The target is a PemK-like protein.

Target sequence: MAKYFDPLPAPGDIVWCLFPESVGQPGPKPRPALVLAVAREFKAISIAYGTSQKTDRIYPTEFLIGSSDPNFALTGLSVSTKFDMARQVQIPFNSDWVAKAPGAALNSPLPKLGVLPANLVKAAKEAAAKRK

Starting minibinder sequence: DSLFPMSREEKFDFLSQVMFNTLAVALRKGLRFRGRRGRRLQRLFESGISFEDFAELLRNPRTAAEVEDIIREEIPMQEHFLGLARYL

Backbone model:
């Protein structure tokens, strides 16, 4: 039985997600994902792929949250992480697709890591615009 | 709500992918639909329907509404009821 988490996230939240590699199948391991949109009636979210790998190279559709950013603590990330705005998926916000965030309290096992700091919203929008 | 304005087509793609993902995971986990319409939809997934073909079916508004009804009727969503109460 899938468990739906409460509350739903908001756009700009960073969640711990079994990011799918193909439609219909949750991914093999959780990773950070940036929430882009929320469909409340379906308890579902649109998300962009996040990775801590190869953050020394940022392609046009990607943006970086660097660990030296003065607002890095708001993200809940532990290392520099980039997000690929061209790699988006739409999933139900439940235990089949998202996982408890690292370090979540046992009595409050939420999938939310943190939020995209306001100073990086422009970078995210610019990366999204490069998609065509 | 969203970080960027979403077109009507992007909203359609959003919802159609959510429906496909919900159905695909439920059936993979062994849920079997009871209603006649639900069993027909189950057979489509068992035959390996692609997301593209599924989304094309949903472009018919009656089909889209029917799939929404099947999801609501056949797939257990107990935890989302608790979530709805907390928004009051």
């Amino acid at each position: 039985m899938a468990k739906y988490f409460d509350p739903l996230p908001a756009p700009g939240d960073i969640v711990w997600c079994l990011f799918p590699e193909s439609v219909g199948q949750p991914g093999p391991k959780p990773r950070p994902a940036l929430v882009l949109a929320v469909a409340r009636e379906f308890k579902a979210i649109s998300i962009a792929y996040g990775t801590s790998q190869k953050t020394d190279r940022i392609y046009p559709t990607e943006f970086l949250i660097g660990s030296s950013d003065p607002n890095f603590a708001l993200t809940g990330l532990s290392v520099s992480t980039k997000f690929d705005m061209a790699r988006q998926v739409q999933i139900p916000f439940n235990s089949d697709w998202v996982a408890k965030a690292p370090g979540a309290a046992l009595n409050s096992p939420l999938p939310k890591l943190g939020v995209l700091p306001a100073n990086l919203v422009k970078a995210a929008k610019e990366a999204a615009a490069k998609r065509k | 709500d969203s970080l960027f304005p979403m077109s009507r087509e992007e909203k359609f793609d959003f919802l159609s992918q959510v429906m496909f993902n919900t159905l695909a995971v439920a059936l993979r986990k062994g849920l079997r639909f009871r209603g006649r319409r639900g069993r027909r939809l189950q057979r489509l997934f068992e035959s390996g329907i692609s997301f593209e073909d599924f989304a094309e079916l949903l472009r018919n508004p009656r089909t889209a509404a029917e799939v929404e009804d099947i999801i609501r009727e056949e797939i257990p969503m107990q935890e989302h009821f608790l979530g709805l109460a907390r928004y009051l």

All structures and effects on binding described here were computed, not measured in an experiment.

The first replacement was K29->R, in the binder's first helix, where the lysine formed a salt bridge with target D96. Bearing this replacement, the binder was predicted to bind with unchanged strength. Arginine kept the bridge and also rested against D96, suggesting that either positive side chain served. The starting design remained the parent, the best design so far and the basis for the next variant.

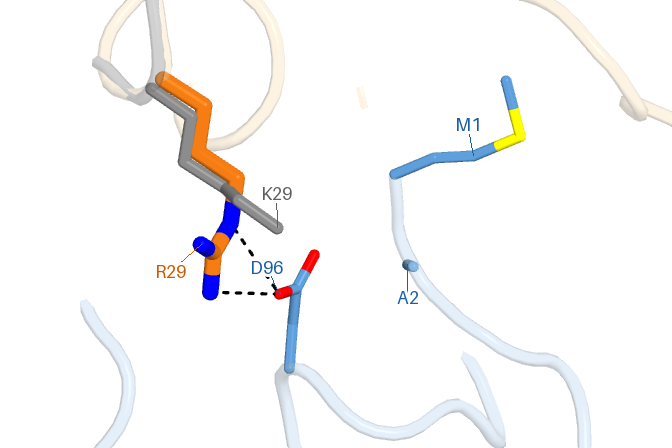
K29->R near target M1, A2 and D96, with the old side chain in gray, the new one in orange and target residues in blue. Throughout, dashed lines are the polar contacts of just the one model drawn; the discussion ignores those that don't recur across predictions.

V25->S changed a valine in the same helix that lay against target P26, D96 and W97. Compared with the parent, the variant's predicted binding was judged worse. Serine hydrogen-bonded to D96 and still touched W97, but lost P26. In this parent, the new bond apparently did not make up for the lost nonpolar contact.

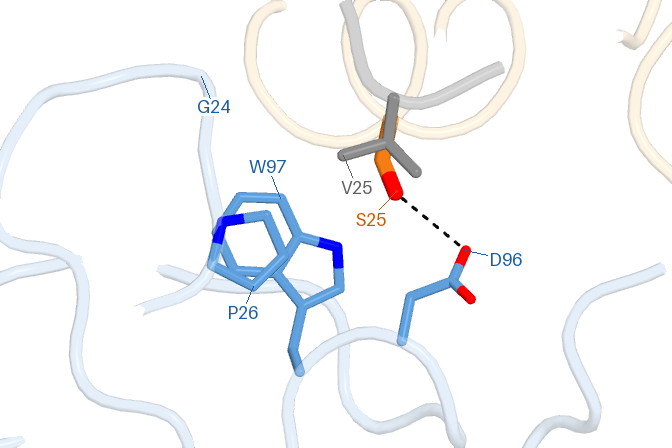
V25->S with target G24, P26, D96 and W97.

D13->R reversed the charge of a first-helix residue that only grazed target Q90. The predicted effect was much stronger binding. Arginine also just grazed Q90, so direct contacts do not explain the gain, though longer-range electrostatics or an effect on the helix might. This variant became the parent.

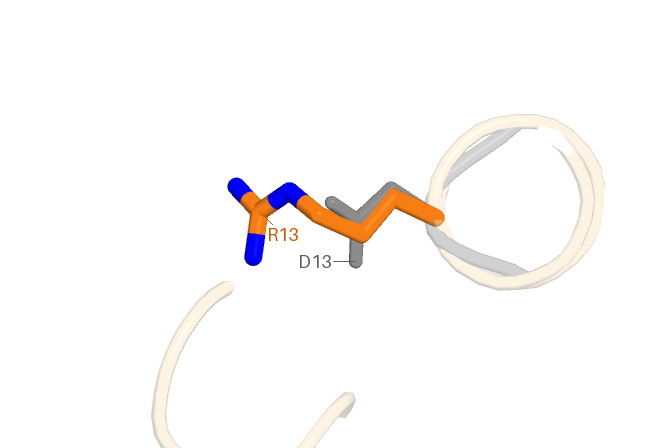
D13->R, with no target residue near enough to be drawn.

R28->V replaced a first-helix arginine that touched target Q25 and hydrogen-bonded to the backbone of target G24. With valine in place, the target was expected to be engaged about as well as by the parent. Valine made no lasting contact, but binder H80 gained contacts with target Y4 and F42, including a backbone hydrogen bond, which may have offset the loss. The replacement was not kept.

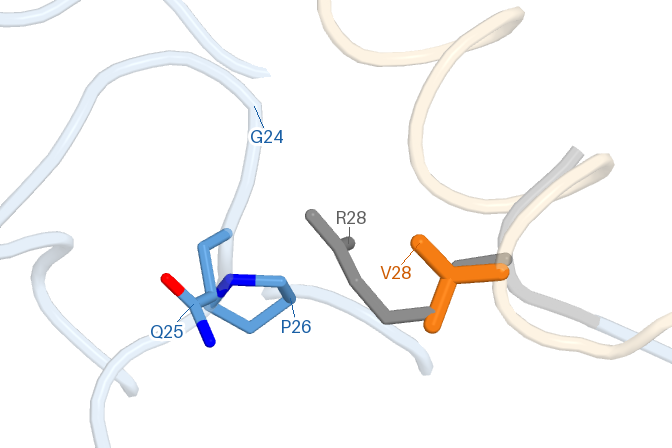
R28->V beside target G24, Q25 and P26.

Q17->S shortened a first-helix glutamine that lay against target V23 and Q90 and hydrogen-bonded to both the side chain and backbone of Q90. Carrying serine, the binder was predicted to bind less strongly. It kept the side-chain bond but lost the backbone bond and V23, probably for lack of reach. Binder F51 also lost target V23, and binder R28 its bond to target G24.

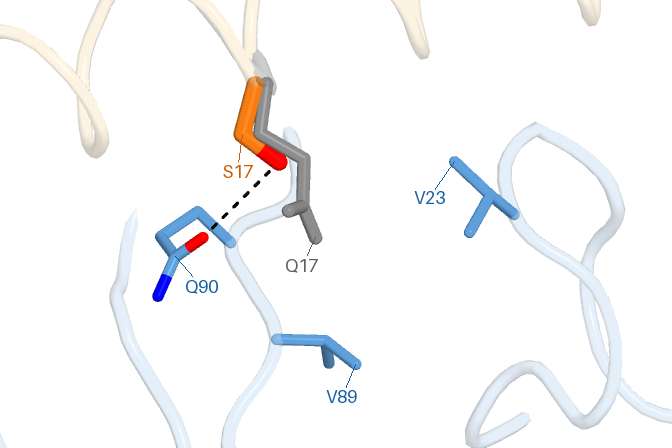
Q17->S with target V23, V89 and Q90.

One helical turn along, N21->M replaced an asparagine that hydrogen-bonded to the backbones of target G24 and Q90 and touched target W97. Against the parent, computed binding was far worse. Methionine settled against target Q90, I91 and P92 but made neither bond, and binder Q17 and P76 lost target V23 and M1, respectively. The small amide probably tied together two stretches of target backbone, which a hydrophobic side chain cannot do through hydrogen bonds.

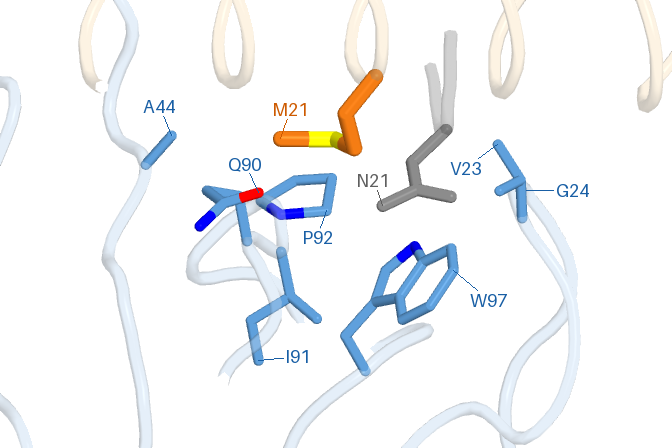
N21->M among target G24, Q90, I91, P92 and W97.

Y87->F removed the hydroxyl from a loop tyrosine near the binder's C-terminus that brushed target E41. The likely result was binding neither stronger nor weaker. Phenylalanine lay against target A39 and F42, but this extra contact brought no clear predicted benefit, and the parent stood.

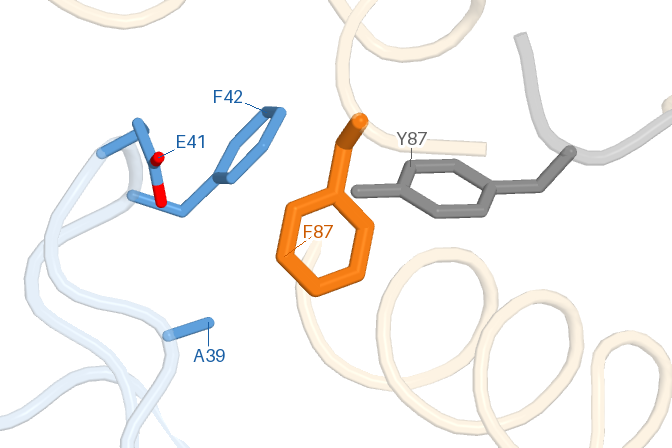
Y87->F near target A39, E41 and F42, with the old binder overlaid on the new pose.

In the same loop, L82->H replaced a leucine that rested on target E41. With histidine in place, the target was predicted to be engaged better than by the parent. Histidine only skimmed target F42, but binder H80 gained contacts with target Y4 and F42 and a hydrogen bond to the F42 backbone. Binder R28 lost its bond to target G24. The benefit may have been indirect, through a loop shape that positioned H80 better. This variant became the parent.

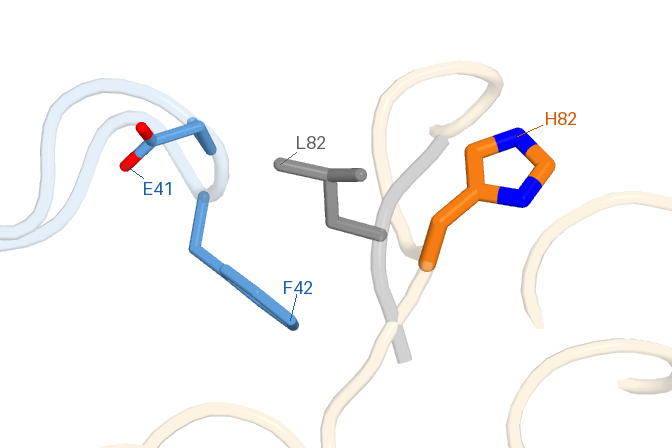
L82->H beside target E41 and F42.

R28->Y put an aromatic ring where the binder's arginine now touched only target Q25. Bearing tyrosine, the binder was predicted to bind far less strongly. The ring still touched Q25, and binder Y87 gained a hydrogen bond to target E41, so the contacts leave the drop unexplained. Since valine had been tolerated, the bulky ring seems a likelier cause than the lost charge.

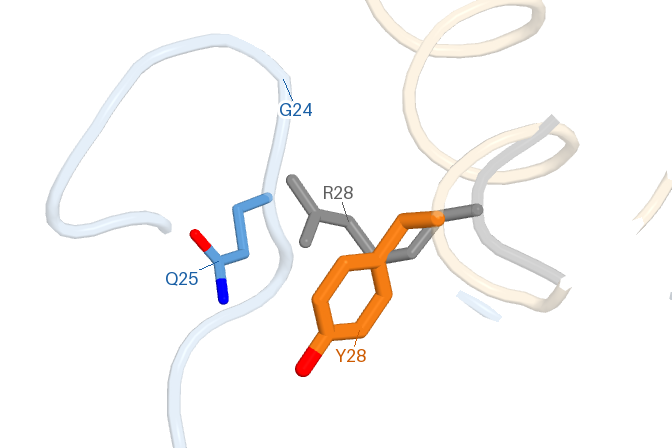
R28->Y next to target G24 and Q25.

H82->E introduced an acid at the binder loop position that skimmed target F42. Set against the parent, the variant's modelled binding was worse. Glutamate skimmed F42 too, but binder H80 lost its hold on target Y4 and F42, backbone bond included. This supported an indirect role for position 82, and repulsion from target E41 may have contributed.

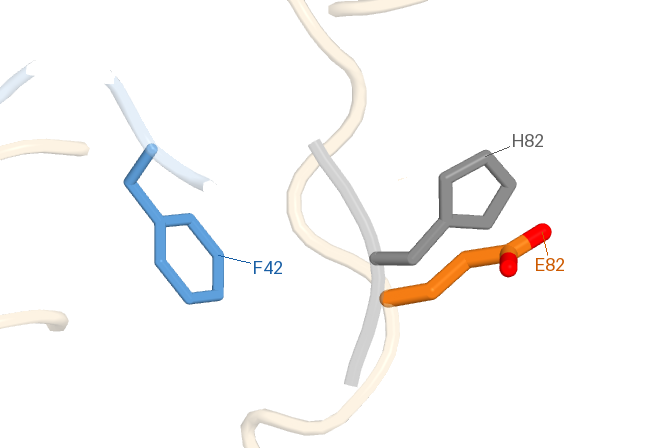
H82->E with target F42.

Back in the first helix, L15->W enlarged a leucine that leaned on target F42. The expected effect was no real change in binding. Tryptophan kept that contact, binder F14 and V18 joined it on F42, and V18 also reached target I91. Binder H80 lost its bond to the F42 backbone, however, so gains and losses may have cancelled.

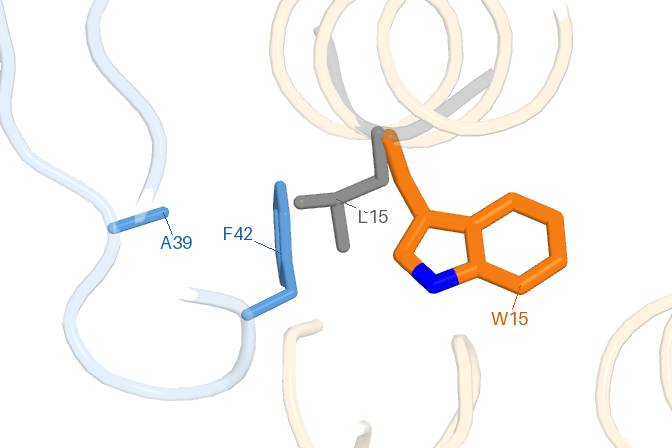
L15->W near target A39 and F42.

L15->F exchanged the same leucine, with its contact to target F42, for a smaller ring than tryptophan's. With phenylalanine there, predicted binding matched the parent's. The ring reached target A39, E41 and F42, while binder L3 gained target G12 and binder Y87 bonded to E41. In return, binder F4 lost target A124 and binder F14 lost target V38. Extra bulk again seemed only to redistribute contacts, and leucine stayed.

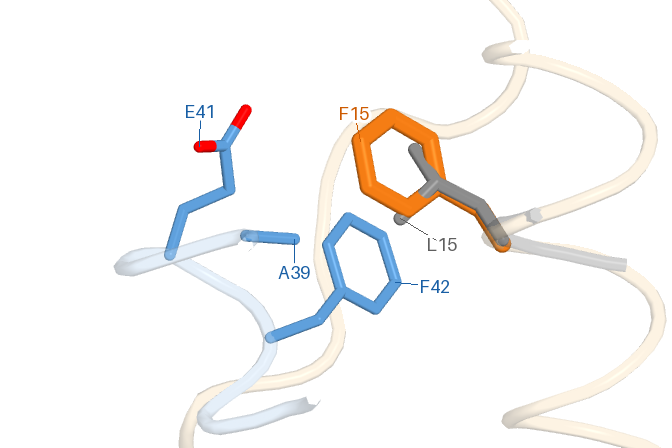
L15->F with target A39, E41 and F42.

M77->G removed a binder loop side chain that lay against target M1. Bearing glycine, the binder was predicted to bind more strongly. Glycine made only glancing contact with target M1 and Y4, while binder V18 gained contact with target F42. Glycine's backbone freedom may have let the loop and nearby helix settle more comfortably. This variant became the parent.

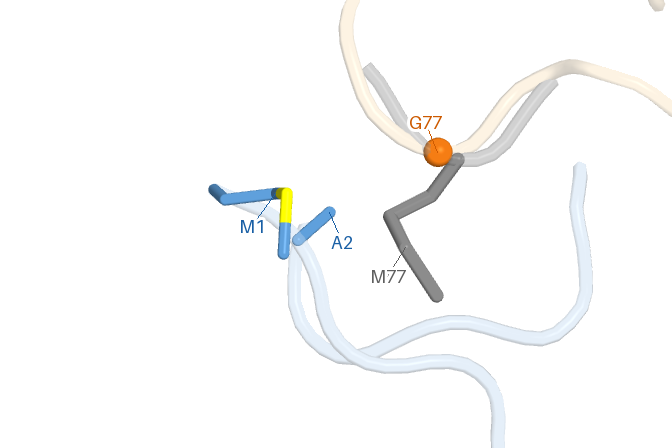
M77->G near target M1 and A2.

R28->K kept the positive charge of the binder arginine that touched target Q25. Compared with the parent, its predicted binding was equivalent. Lysine hardly reached Q25, suggesting that this contact contributed little. Arginine was retained.

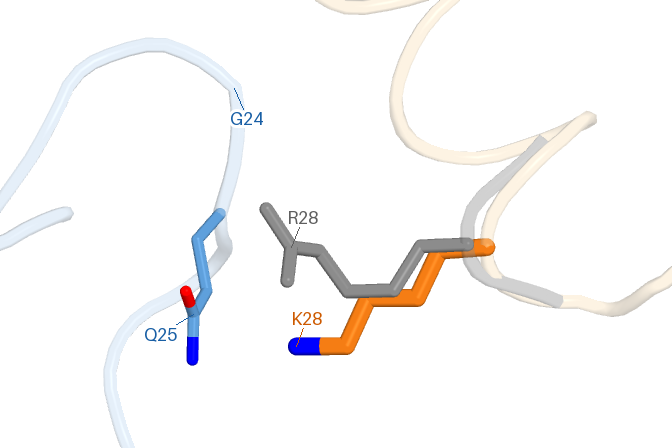
R28->K beside target G24 and Q25.

V25->S was then made in the current parent, where valine still lay against target P26, D96 and W97. The likely effect was neither stronger nor weaker binding. Serine's only contact was a hydrogen bond to D96. The same replacement had lowered predicted binding in the starting design, so its cost may depend on the rest of the binder, though the contacts do not show why.

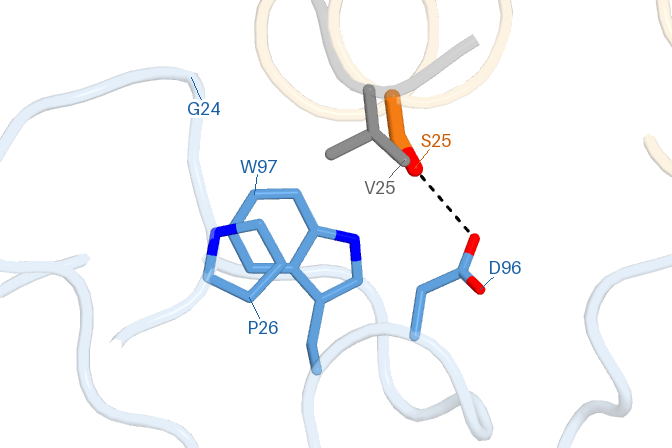
V25->S among target G24, P26, D96 and W97.

F81->I replaced a binder loop phenylalanine that rested on target F42. With isoleucine in place, the target was expected to be engaged as well as by the parent. Isoleucine also rested on F42, implying that this hydrophobic contact did not need a ring. The parent was unchanged.

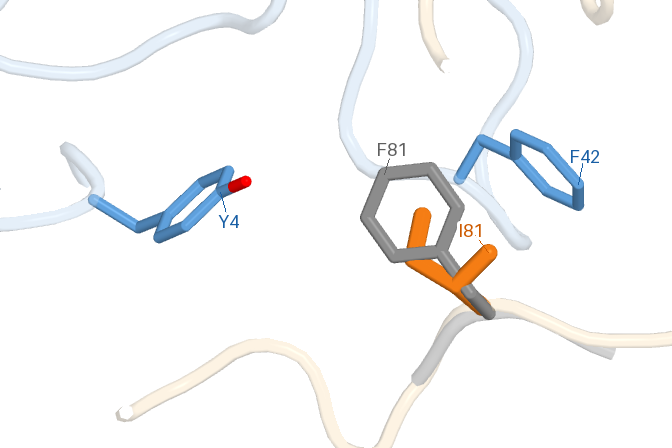
F81->I with target Y4 and F42.

V25->H put a polar ring in place of the binder valine that touched target P26, D96 and W97. Carrying histidine, the binder was predicted to bind about as strongly as before. Histidine kept those partners and hydrogen-bonded to D96 and the backbone of target G24, while binder A24 and R28 gained target V23 and G24, respectively. Perhaps offsetting this, binder Q17 lost V23 and its bond to the target Q90 backbone, and binder F20 lost G24. Valine stayed.

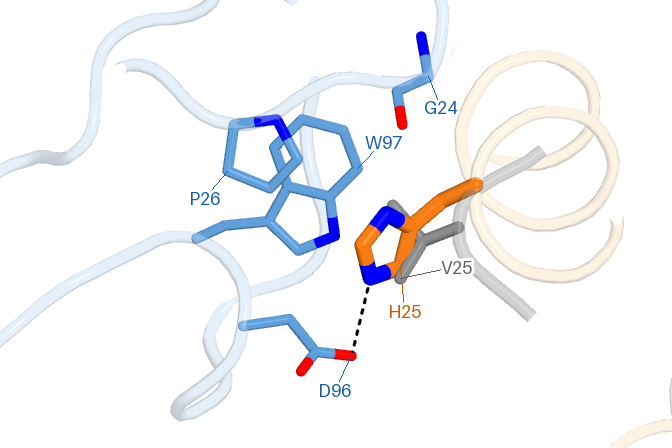
V25->H with target G24, P26, D96 and W97.

In the binder's N-terminal loop, F4->I shrank a side chain nestled against target M85, A124, K125 and A128. Weighed against the parent, the variant's computed binding was equivalent. Isoleucine touched only A128, and binder L3 lost target P11. The contacts do not explain why these losses cost so little, and the replacement was not carried forward.

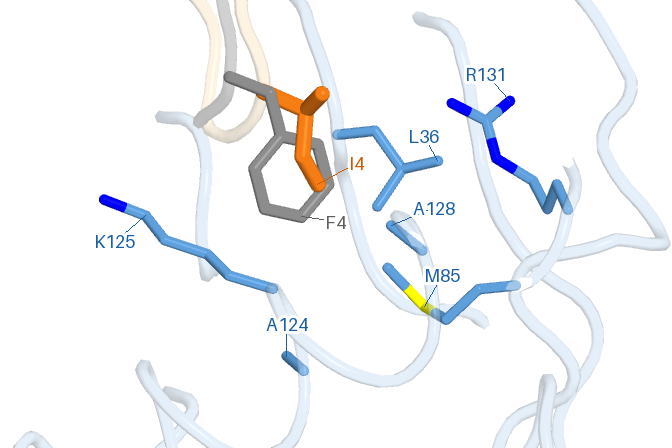
F4->I near target M85, A124, K125 and A128.

The best design combined D13->R, L82->H and M77->G. It was predicted to bind far better than the starting design, and its interface was modelled with confidence.

Final sequence: DSLFPMSREEKFRFLSQVMFNTLAVALRKGLRFRGRRGRRLQRLFESGISFEDFAELLRNPRTAAEVEDIIREEIPGQEHFHGLARYL

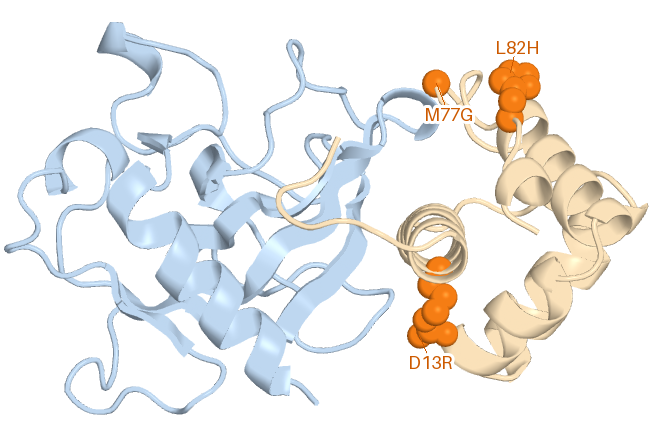
The final complex, with the target in pale blue, the binder in pale orange and the side chains that differ from the start as orange spheres.

For this target, the predictions favor a binder whose first helix carries the interface with a mix of hydrophobic and polar side chains. Binder F14 covered target A37 to A39 and A44 to S46, while binder L15, V18 and M19 gathered around target F42. The clearest preferences were for amides at binder positions 17 and 21, both bonding to the target Q90 backbone and N21 also to that of G24. At the N-terminus, binder D1 and L3 made backbone hydrogen bonds with target V38 and L36, although they, like F14, were never varied.

The predictions also favor arginine over aspartate at binder position 13, glycine at 77 and histidine at 82. None made much direct contact, but histidine may help seat binder H80 against target Y4 and F42. There was latitude for other hydrophobic residues at binder positions 4, 15, 81 and 87, and for lysine or arginine at 28 and 29. The choices to avoid, by these predictions, are methionine at 21 and tyrosine at 28 above all, followed by serine at 17, glutamate at 82 and, depending on the parent, serine at 25.